The target is an AAA-type ATPase core domain protein from a Thorarchaeota archaeon.

Target sequence: MSAVEFLEFIGALHGRNGEALNRRIDSLLSILGLEGRQNDLLESYSSGMKQKVLVASTLLHEPRLVFLDEPTSRLDPAASALVKDLILVLAEETETSFFICTHQTSFAEDVCDVIGILNAGQLVAHDSPAGIIENLNVSDLEEAYLKIVGGHVDKAALLAWR

The binding site centres on two target strands, S97 to T102 and V114 to L118, with their neighbouring loops and helices. The binder, an 84-residue minibinder, lays its own strand, V23 to N28, between them and forms backbone hydrogen bonds to both. Its first and third helices cover nearby hydrophobic surface.

Starting binder: SKQFKSLGEALAYLFYSPRKNKVVALFNADEDEEEAASEEERKKDEEDFKKSIEEYAKENGDDDEEFIEEMKEAGEEFLKRLQQ

Here is the predicted structure of the unmutated complex.
């Protein structure tokens, strides 16, 4: 199955077909840096290329809420920036909202209005990235996350295997 | 921090915030240490989630029933992934 065939299938599931869908597919793949690769088999794609196709598949039908699971975890920096920009533009210029699961703190700092941190079944943080950082008196979200979940590891413990 | 009786309630609280915010992220610290939930726990979490979404919508006077149903469906699917 090629990328185009997959996206056509997803479009059909949401009642989309024809030339308007195909133009949209071509445009999304071009924006994601896959122009000219539409007819290549998905099994020939890298994990990052497959991730881009998955992101495109969530956007095809213009949903009001987009759920993304680790959308940039397999992407190089340039591709990650493209996905960030796409999320930001859609959030600013359309009625689209995004709910994102991620472990990448720098990504969340760049794009998110609000972050929730779930630990031991409790939502232990629920604020803007800046709010979380300021309230914990740390320098970035990574430090905030580690402070909340107890991720500081003693040097002696790190060396105990030797 | 905000205390909740169940995972379903906690997620409903976070999911409902997209009505006011455009991009919301979840960091799940429990993912690496979670044990699989029982069928009964999964069903309870899903019920608590949907009930909480309805309560938040009522409290805020939100009458966009179609979007509220989208929210319930998306969160239910997310709960299934978390509890695998």
């Amino acid at each position: 199955m090629s990328a185009v065939e997959f996206l056509e299938f997803i479009g059909a599931l949401h009642g989309r077909n024809g030339e308007a869908l195909n133009r949209r597919i071509d445009s999304l793949l071009s924006i994601l840096g896959l122009e000219g690769r539409q007819n290549d088999l998905l099994e020939s794609y890298s994990s990052g290329m497959k991730q881009k196709v998955l992101v495109a598949s969530t956007l095809l039908h213009e949903p009001r809420l987009v759920f993304l699971d680790e959308p940039t975890s397999r992407l190089d920096p340039a591709a990650s920036a493209l996905v960030k920009d796409l999320i930001l533009v859609l959030a600013e210029e359309t009625e689209t909202s995004f709910f994102i699961c991620t472990h990448q703190t720098s990504f969340a700092e760049d794009v998110c209005d609000v972050i929730g941190i779930l630990n031991a079944g409790q939502l232990v943080a629920h604020d803007s990235p800046a709010g979380i950082i300021e309230n914990l008196n740390v320098s970035d979200l990574e430090e905030a996350y580690l402070k909340i979940v107890g991720g500081h590891v003693d040097k002696a413990a790190l060396l105990a295997w030797r | 921090s905000k205390q909740f009786k169940s995972l379903g309630e906690a997620l409903a609280y976070l999911f409902y915030s997209p009505r006011k915010n455009k991009v919301v992220a979840l960091f799940n610290a429990d993912e690496d240490e979670e044990e699989a939930a029982s069928e009964e726990e999964r069903k309870k979490d899903e019920e608590d989630f949907k009930k909480s979404i309805e309560e938040y919508a009522k409290e805020n006077g939100d009458d966009d029933e179609e979007f509220i149903e989208e929210m319930k469906e998306a969160g239910e699917e997310f709960l299934k992934r978390l509890q695998q």

All structures and binding changes here are computed from predicted interfaces, not measured. Mutations always refer to the binder, and each mutant is compared with the current lead, initially the starting design.

## Mutant 1: F15E/N28F

With F15E/N28F, predicted affinity falls. On the binder strand, F28 reaches target C101 and L118, which asparagine contacted weakly at best. In the first helix, E15 replaces a ring against target F99 and also meets target L65. A carboxylate on this hydrophobic patch is a plausible cost, though neither mutation is tested alone.

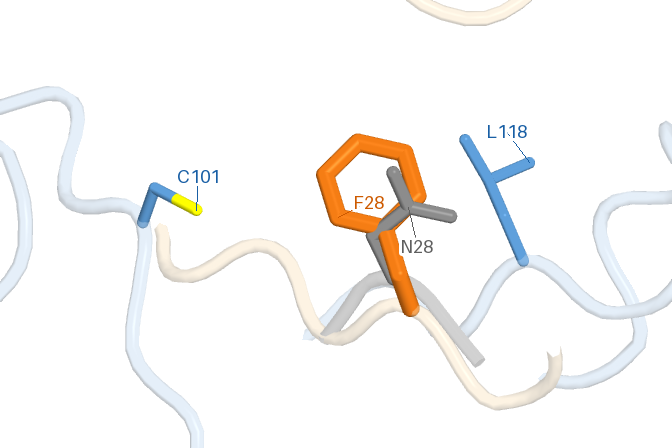
N28F beside target C101 and L118, with the old side chain gray, the new one orange and target residues blue. Throughout, dashed lines are the polar contacts of just the one model drawn; the text goes by what most predictions agree on, which may be fewer bonds.

## Mutant 2: Q3R

Q3R leaves predicted affinity about level, so the lead stays. Both side chains only graze target Q122 from the binder's N-terminal loop, where the added charge finds no partner.

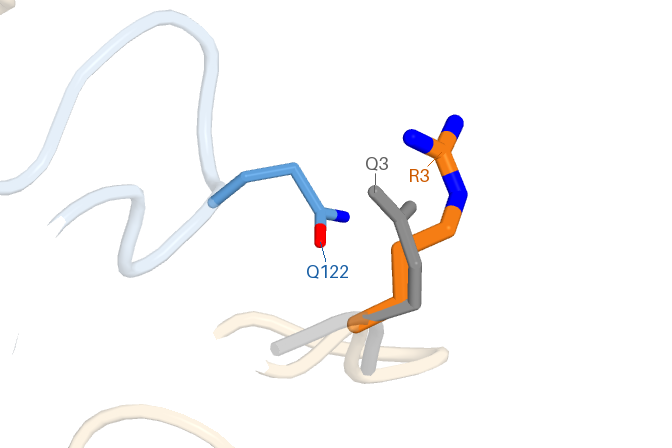
Q3R with target Q122.

## Mutant 3: L14K/E31D

L14K/E31D brings a large predicted loss. Binder L14, in the first helix, lies against target F99, G116 and L123. Lysine gives up L123, reaches target H126 and hydrogen bonds to the target's I115 backbone, probably poor compensation for placing a charge in a nonpolar spot. The loop mutation E31D removes only a faint contact with target H103, making position 14 the likelier cause.

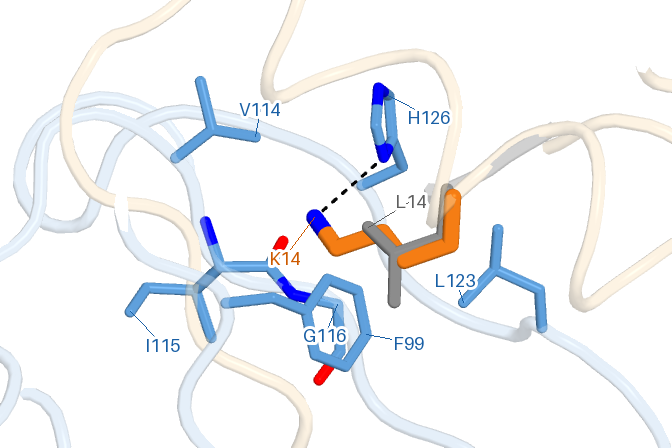
L14K among target F99, I115, G116, L123 and H126.

## Mutant 4: F27I

F27I makes little difference to the prediction and is not kept. The binder's F27 ring touches a broad target surface, including T102 to T105, I117 and L141. Isoleucine retains only target I115 and Y145, plus the backbone bonds to target G116 and L118. The ring's extra contacts apparently bring little net benefit.

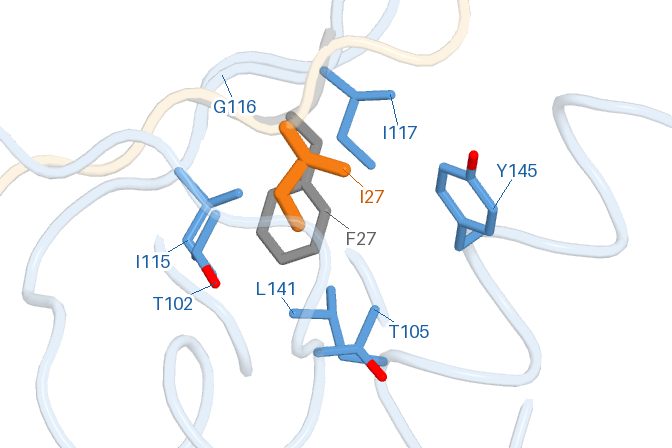
F27I with target T102, T105, I115, I117, L141 and Y145.

## Mutant 5: S17D

With S17D, predicted affinity rises, and this becomes the current lead. The serine, late in the first helix, brushes target H126, while the aspartate has no stable partner. Small shifts occur elsewhere, but the contacts do not explain the gain.

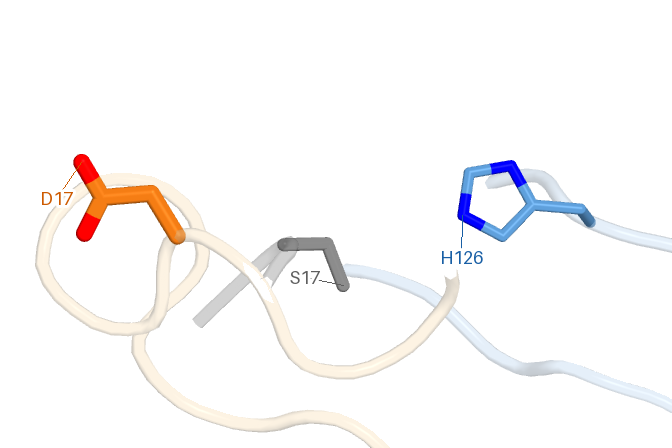
S17D with target H126.

## Mutant 6: N21Y/G75Q

N21Y/G75Q comes out far behind in the prediction. In the loop before the binder strand, tyrosine touches target V114 just as asparagine does. In the third helix, glutamine loses glycine's marginal contact with target F67. Either larger residue might strain the binder, but the contacts leave the loss unexplained.

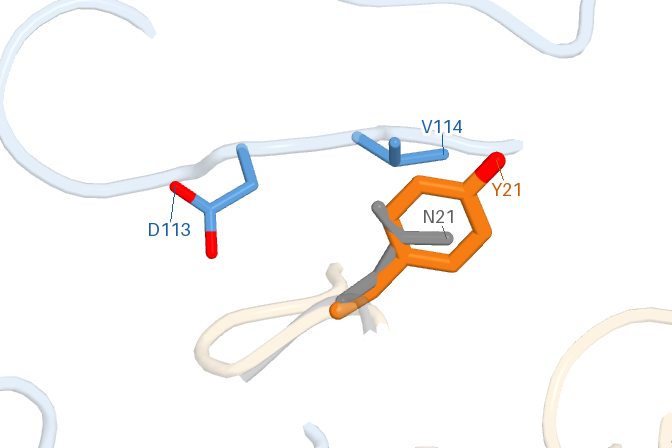
N21Y with target D113 and V114.

## Mutant 7: S1Y/P18L/F27D

Predicted affinity is higher for S1Y/P18L/F27D, which takes over as lead. Binder Y1 adds target L123 to its contact with target V124. L18, in the first helix, loses proline's backbone bond to target S97 but adds hydrophobic contact with target F99. D27 trades most of the ring's contacts for a hydrogen bond to target H103, while keeping the strand pairing. Binder D17 now bonds to target H126 as well. The credit cannot be divided among the mutations.

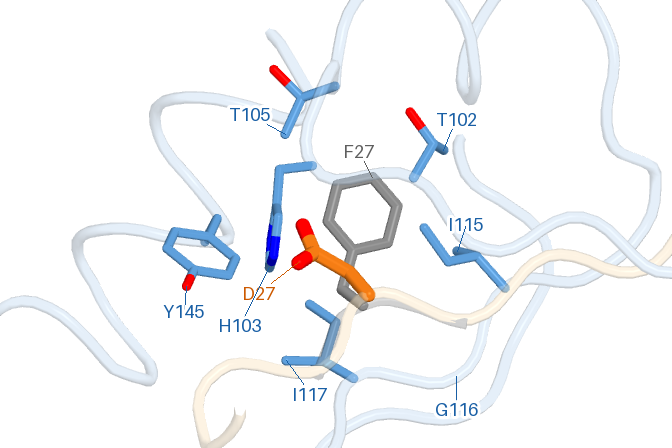
F27D with target T102, H103, T105, I115 and Y145.

## Mutant 8: L14F/D27F

For L14F/D27F, predicted affinity falls sharply. Binder F14 keeps leucine's partners and adds target I115 and H126. F27 regains its broad footprint but forfeits the hydrogen bond to target H103. Since earlier leads accommodate F27, crowding at position 14 is a reasonable suspect, though the lost bond may also matter.

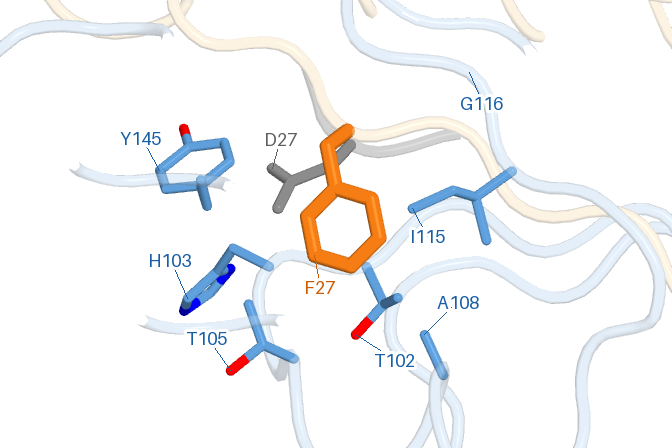
D27F with target T102, H103, T105, A108, I115 and Y145.

## Mutant 9: V23Y

V23Y gives a predicted loss. Binder V23 sits at the start of the strand among target F98, V111 and C112. Tyrosine keeps these partners, extends to target I87, L88 and A91, and hydrogen bonds to the backbone of that helix. Despite the added contacts, the ring is probably too bulky here, and some of the binder's third-helix contacts disappear.

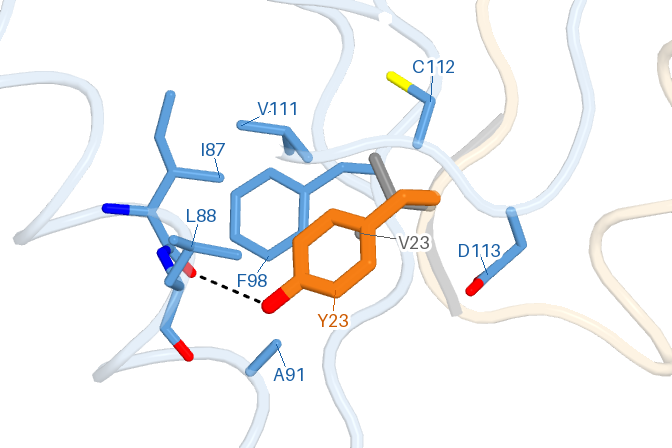
V23Y among target I87, L88, A91, F98, V111 and C112.

## Mutant 10: F4T/D17Q/V24A

F4T/D17Q/V24A comes out behind in the prediction. Binder T4 loses the N-terminal loop's backbone bond to target Q122. Q17 exchanges the hydrogen bond to target H126 for contact with target V114. A24 preserves the strand pairing but offers target F99 less hydrophobic surface. Any of these could contribute.

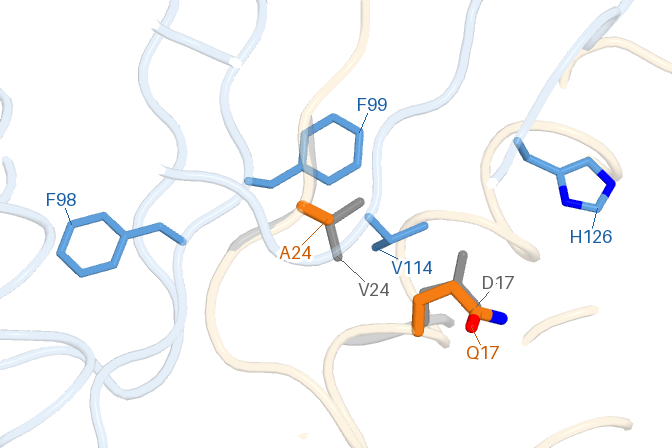
V24A and D17Q with target F98, F99, V114 and H126.

## Mutant 11: K2R/Q3M

Predicted affinity holds steady with K2R/Q3M, and the lead is unchanged. Binder position 2 still skims target Q122 and L123, and methionine rests against Q122 as glutamine does. As with Q3R, this stretch seems tolerant of substitution.

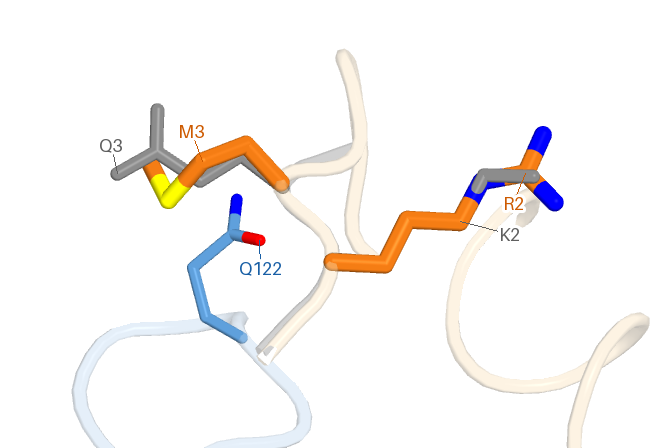
K2R and Q3M with target Q122.

## Mutant 12: F15I/F78Y

F15I/F78Y yields a predicted gain and becomes the current lead. Both positions keep their partners: target F99 for I15, and target F67 and C101 for Y78 in the third helix. Nearby, binder L11 gains target F99 and binder L26 gains target L118, while binder L7 and L14 lose contacts. A subtle repacking may be responsible, but neither mutation is isolated.

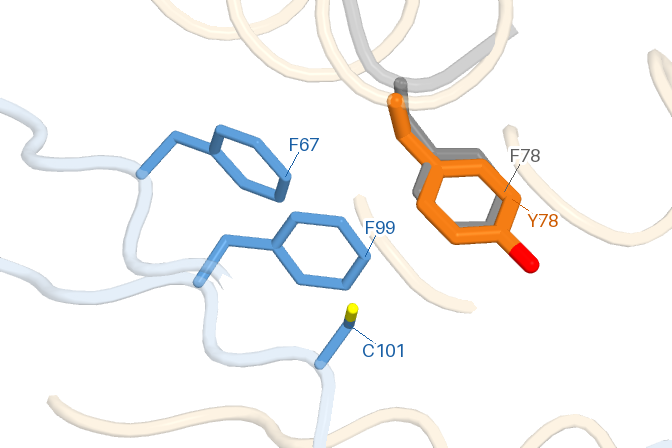
F78Y with target F67, F99 and C101.

## Mutant 13: V23I/A25I/D27I

V23I/A25I/D27I draws about even in the prediction and is set aside. Along the binder strand, I23 adds target A91, and I25 reaches target I100, F107 and A108. I27 touches target H103 and I115 but cannot form aspartate's side-chain hydrogen bond. The backbone pairing survives, and extra hydrophobic bulk brings no evident net reward.

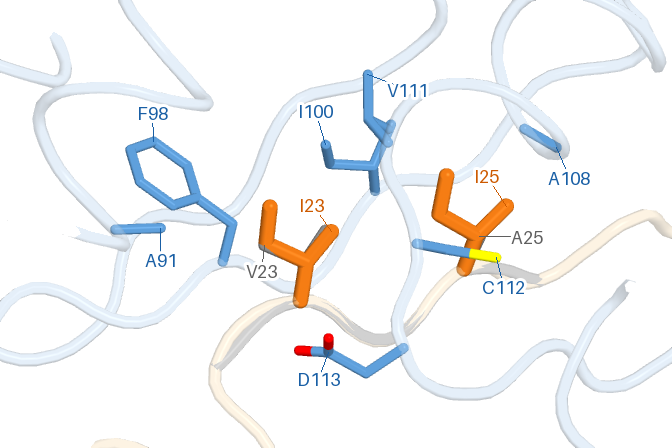
V23I and A25I with target A91, F98, I100, A108, V111 and C112.

## Mutant 14: A25I/D27I/N28D

A25I/D27I/N28D also leaves predicted affinity essentially unchanged, and the lead stands. The isoleucines make the same contacts as in the previous mutant. Binder D28 swaps contact with target L118 for a backbone bond to target H103, while binder E31 approaches the like-charged target E70. Small gains and losses may cancel.

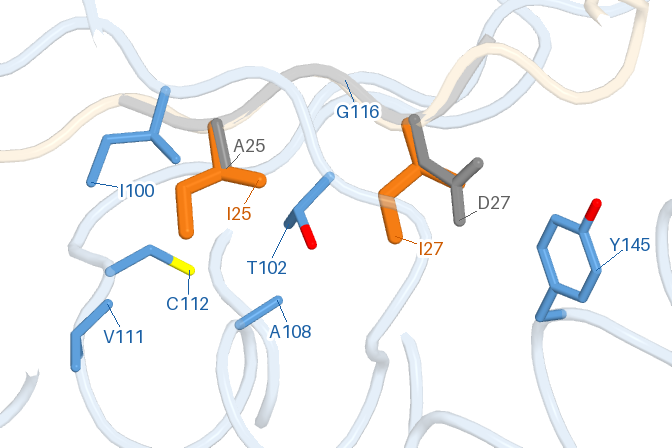
D27I and A25I with target I100, T102, A108, C112 and Y145.

## Mutant 15: E33K

E33K produces no appreciable predicted change and is not retained. Neither residue at this binder loop position has a lasting contact with the target, which probably explains why reversing the charge matters so little.

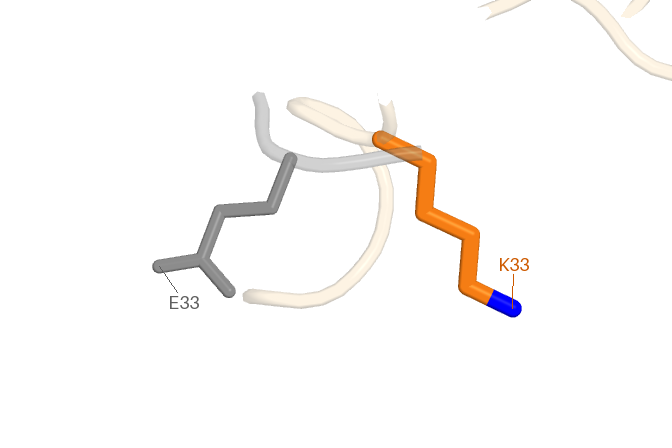
E33K, with no target residue close enough to be drawn.

## Mutant 16: I15E/K22M/E77F

With I15E/K22M/E77F, predicted affinity is far lower. The mutant cannot be placed reliably on the target, so only the old contacts guide us. Binder K22, just before the strand, hydrogen bonds to the backbone of target A91, T94 and T96, which methionine's side chain cannot do. I15E again puts a charge where a hydrophobic residue meets target F99, and E77F alters a third-helix contact with target F67. The first two are plausible but unproven causes.

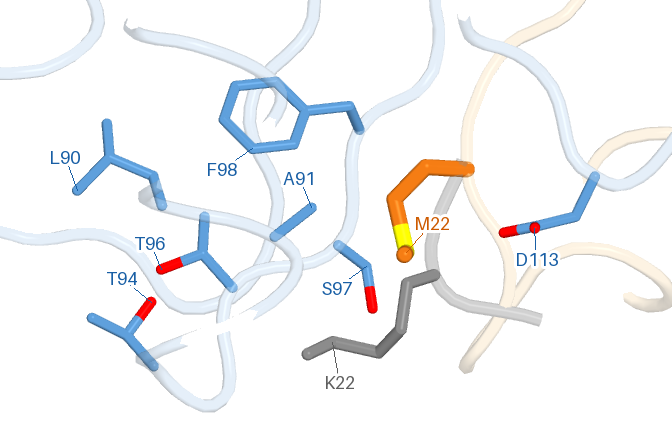
K22M with target A91, T94, T96, F98 and D113.

## Mutant 17: Y1S/V23I/N28D

Y1S/V23I/N28D roughly matches the lead in predicted affinity and does not replace it. Binder S1 gives up most of tyrosine's contact with target Q122 and V124, and D28 loosens its hold on target L118. I23 again reaches target A91, suggesting that this position has room for an extra methyl group, though not for tyrosine's ring.

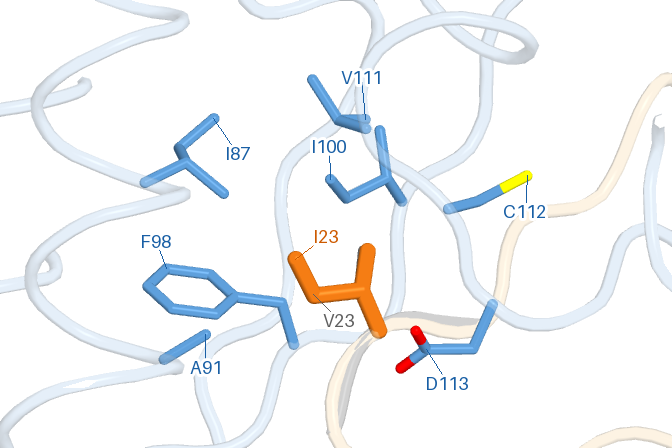
V23I with target I87, A91, F98, V111 and C112.

## What the predictions favor

The best design overall is mutant 12, carrying S1Y/F15I/S17D/P18L/F27D/F78Y. Its interface is confidently modelled, and its predicted affinity is far higher than that of the start.

Final binder: YKQFKSLGEALAYLIYDLRKNKVVALDNADEDEEEAASEEERKKDEEDFKKSIEEYAKENGDDDEEFIEEMKEAGEEYLKRLQQ

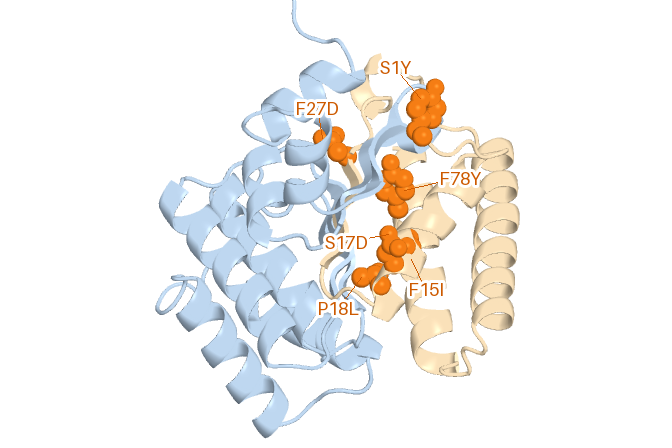
The final complex, with the target pale blue, the binder pale orange and side chains that differ from the start as orange spheres.

The predictions favor a binder whose residues 22 to 29 pair through their backbone with both target strands. They support valine or isoleucine at binder position 23 and keeping K22 to bond to the target backbone. At position 27, aspartate facing target H103 is at least as suitable as a large hydrophobe.

Around target L65, F99 and G116, the preferred binder residues are medium-sized and aliphatic: L14, I15 and L18. Y78 suits target F67 and C101. Most of these preferences come from combined mutations, and only D17 shows a predicted gain on its own. Binder positions 1 to 3 and 33 appear permissive.

The predictions argue against tyrosine at binder position 23 and, less directly, against charge at 14 or 15, a ring at 14, and enlarging 21 and 75 together. On this target, more contacts alone do not mean higher predicted affinity.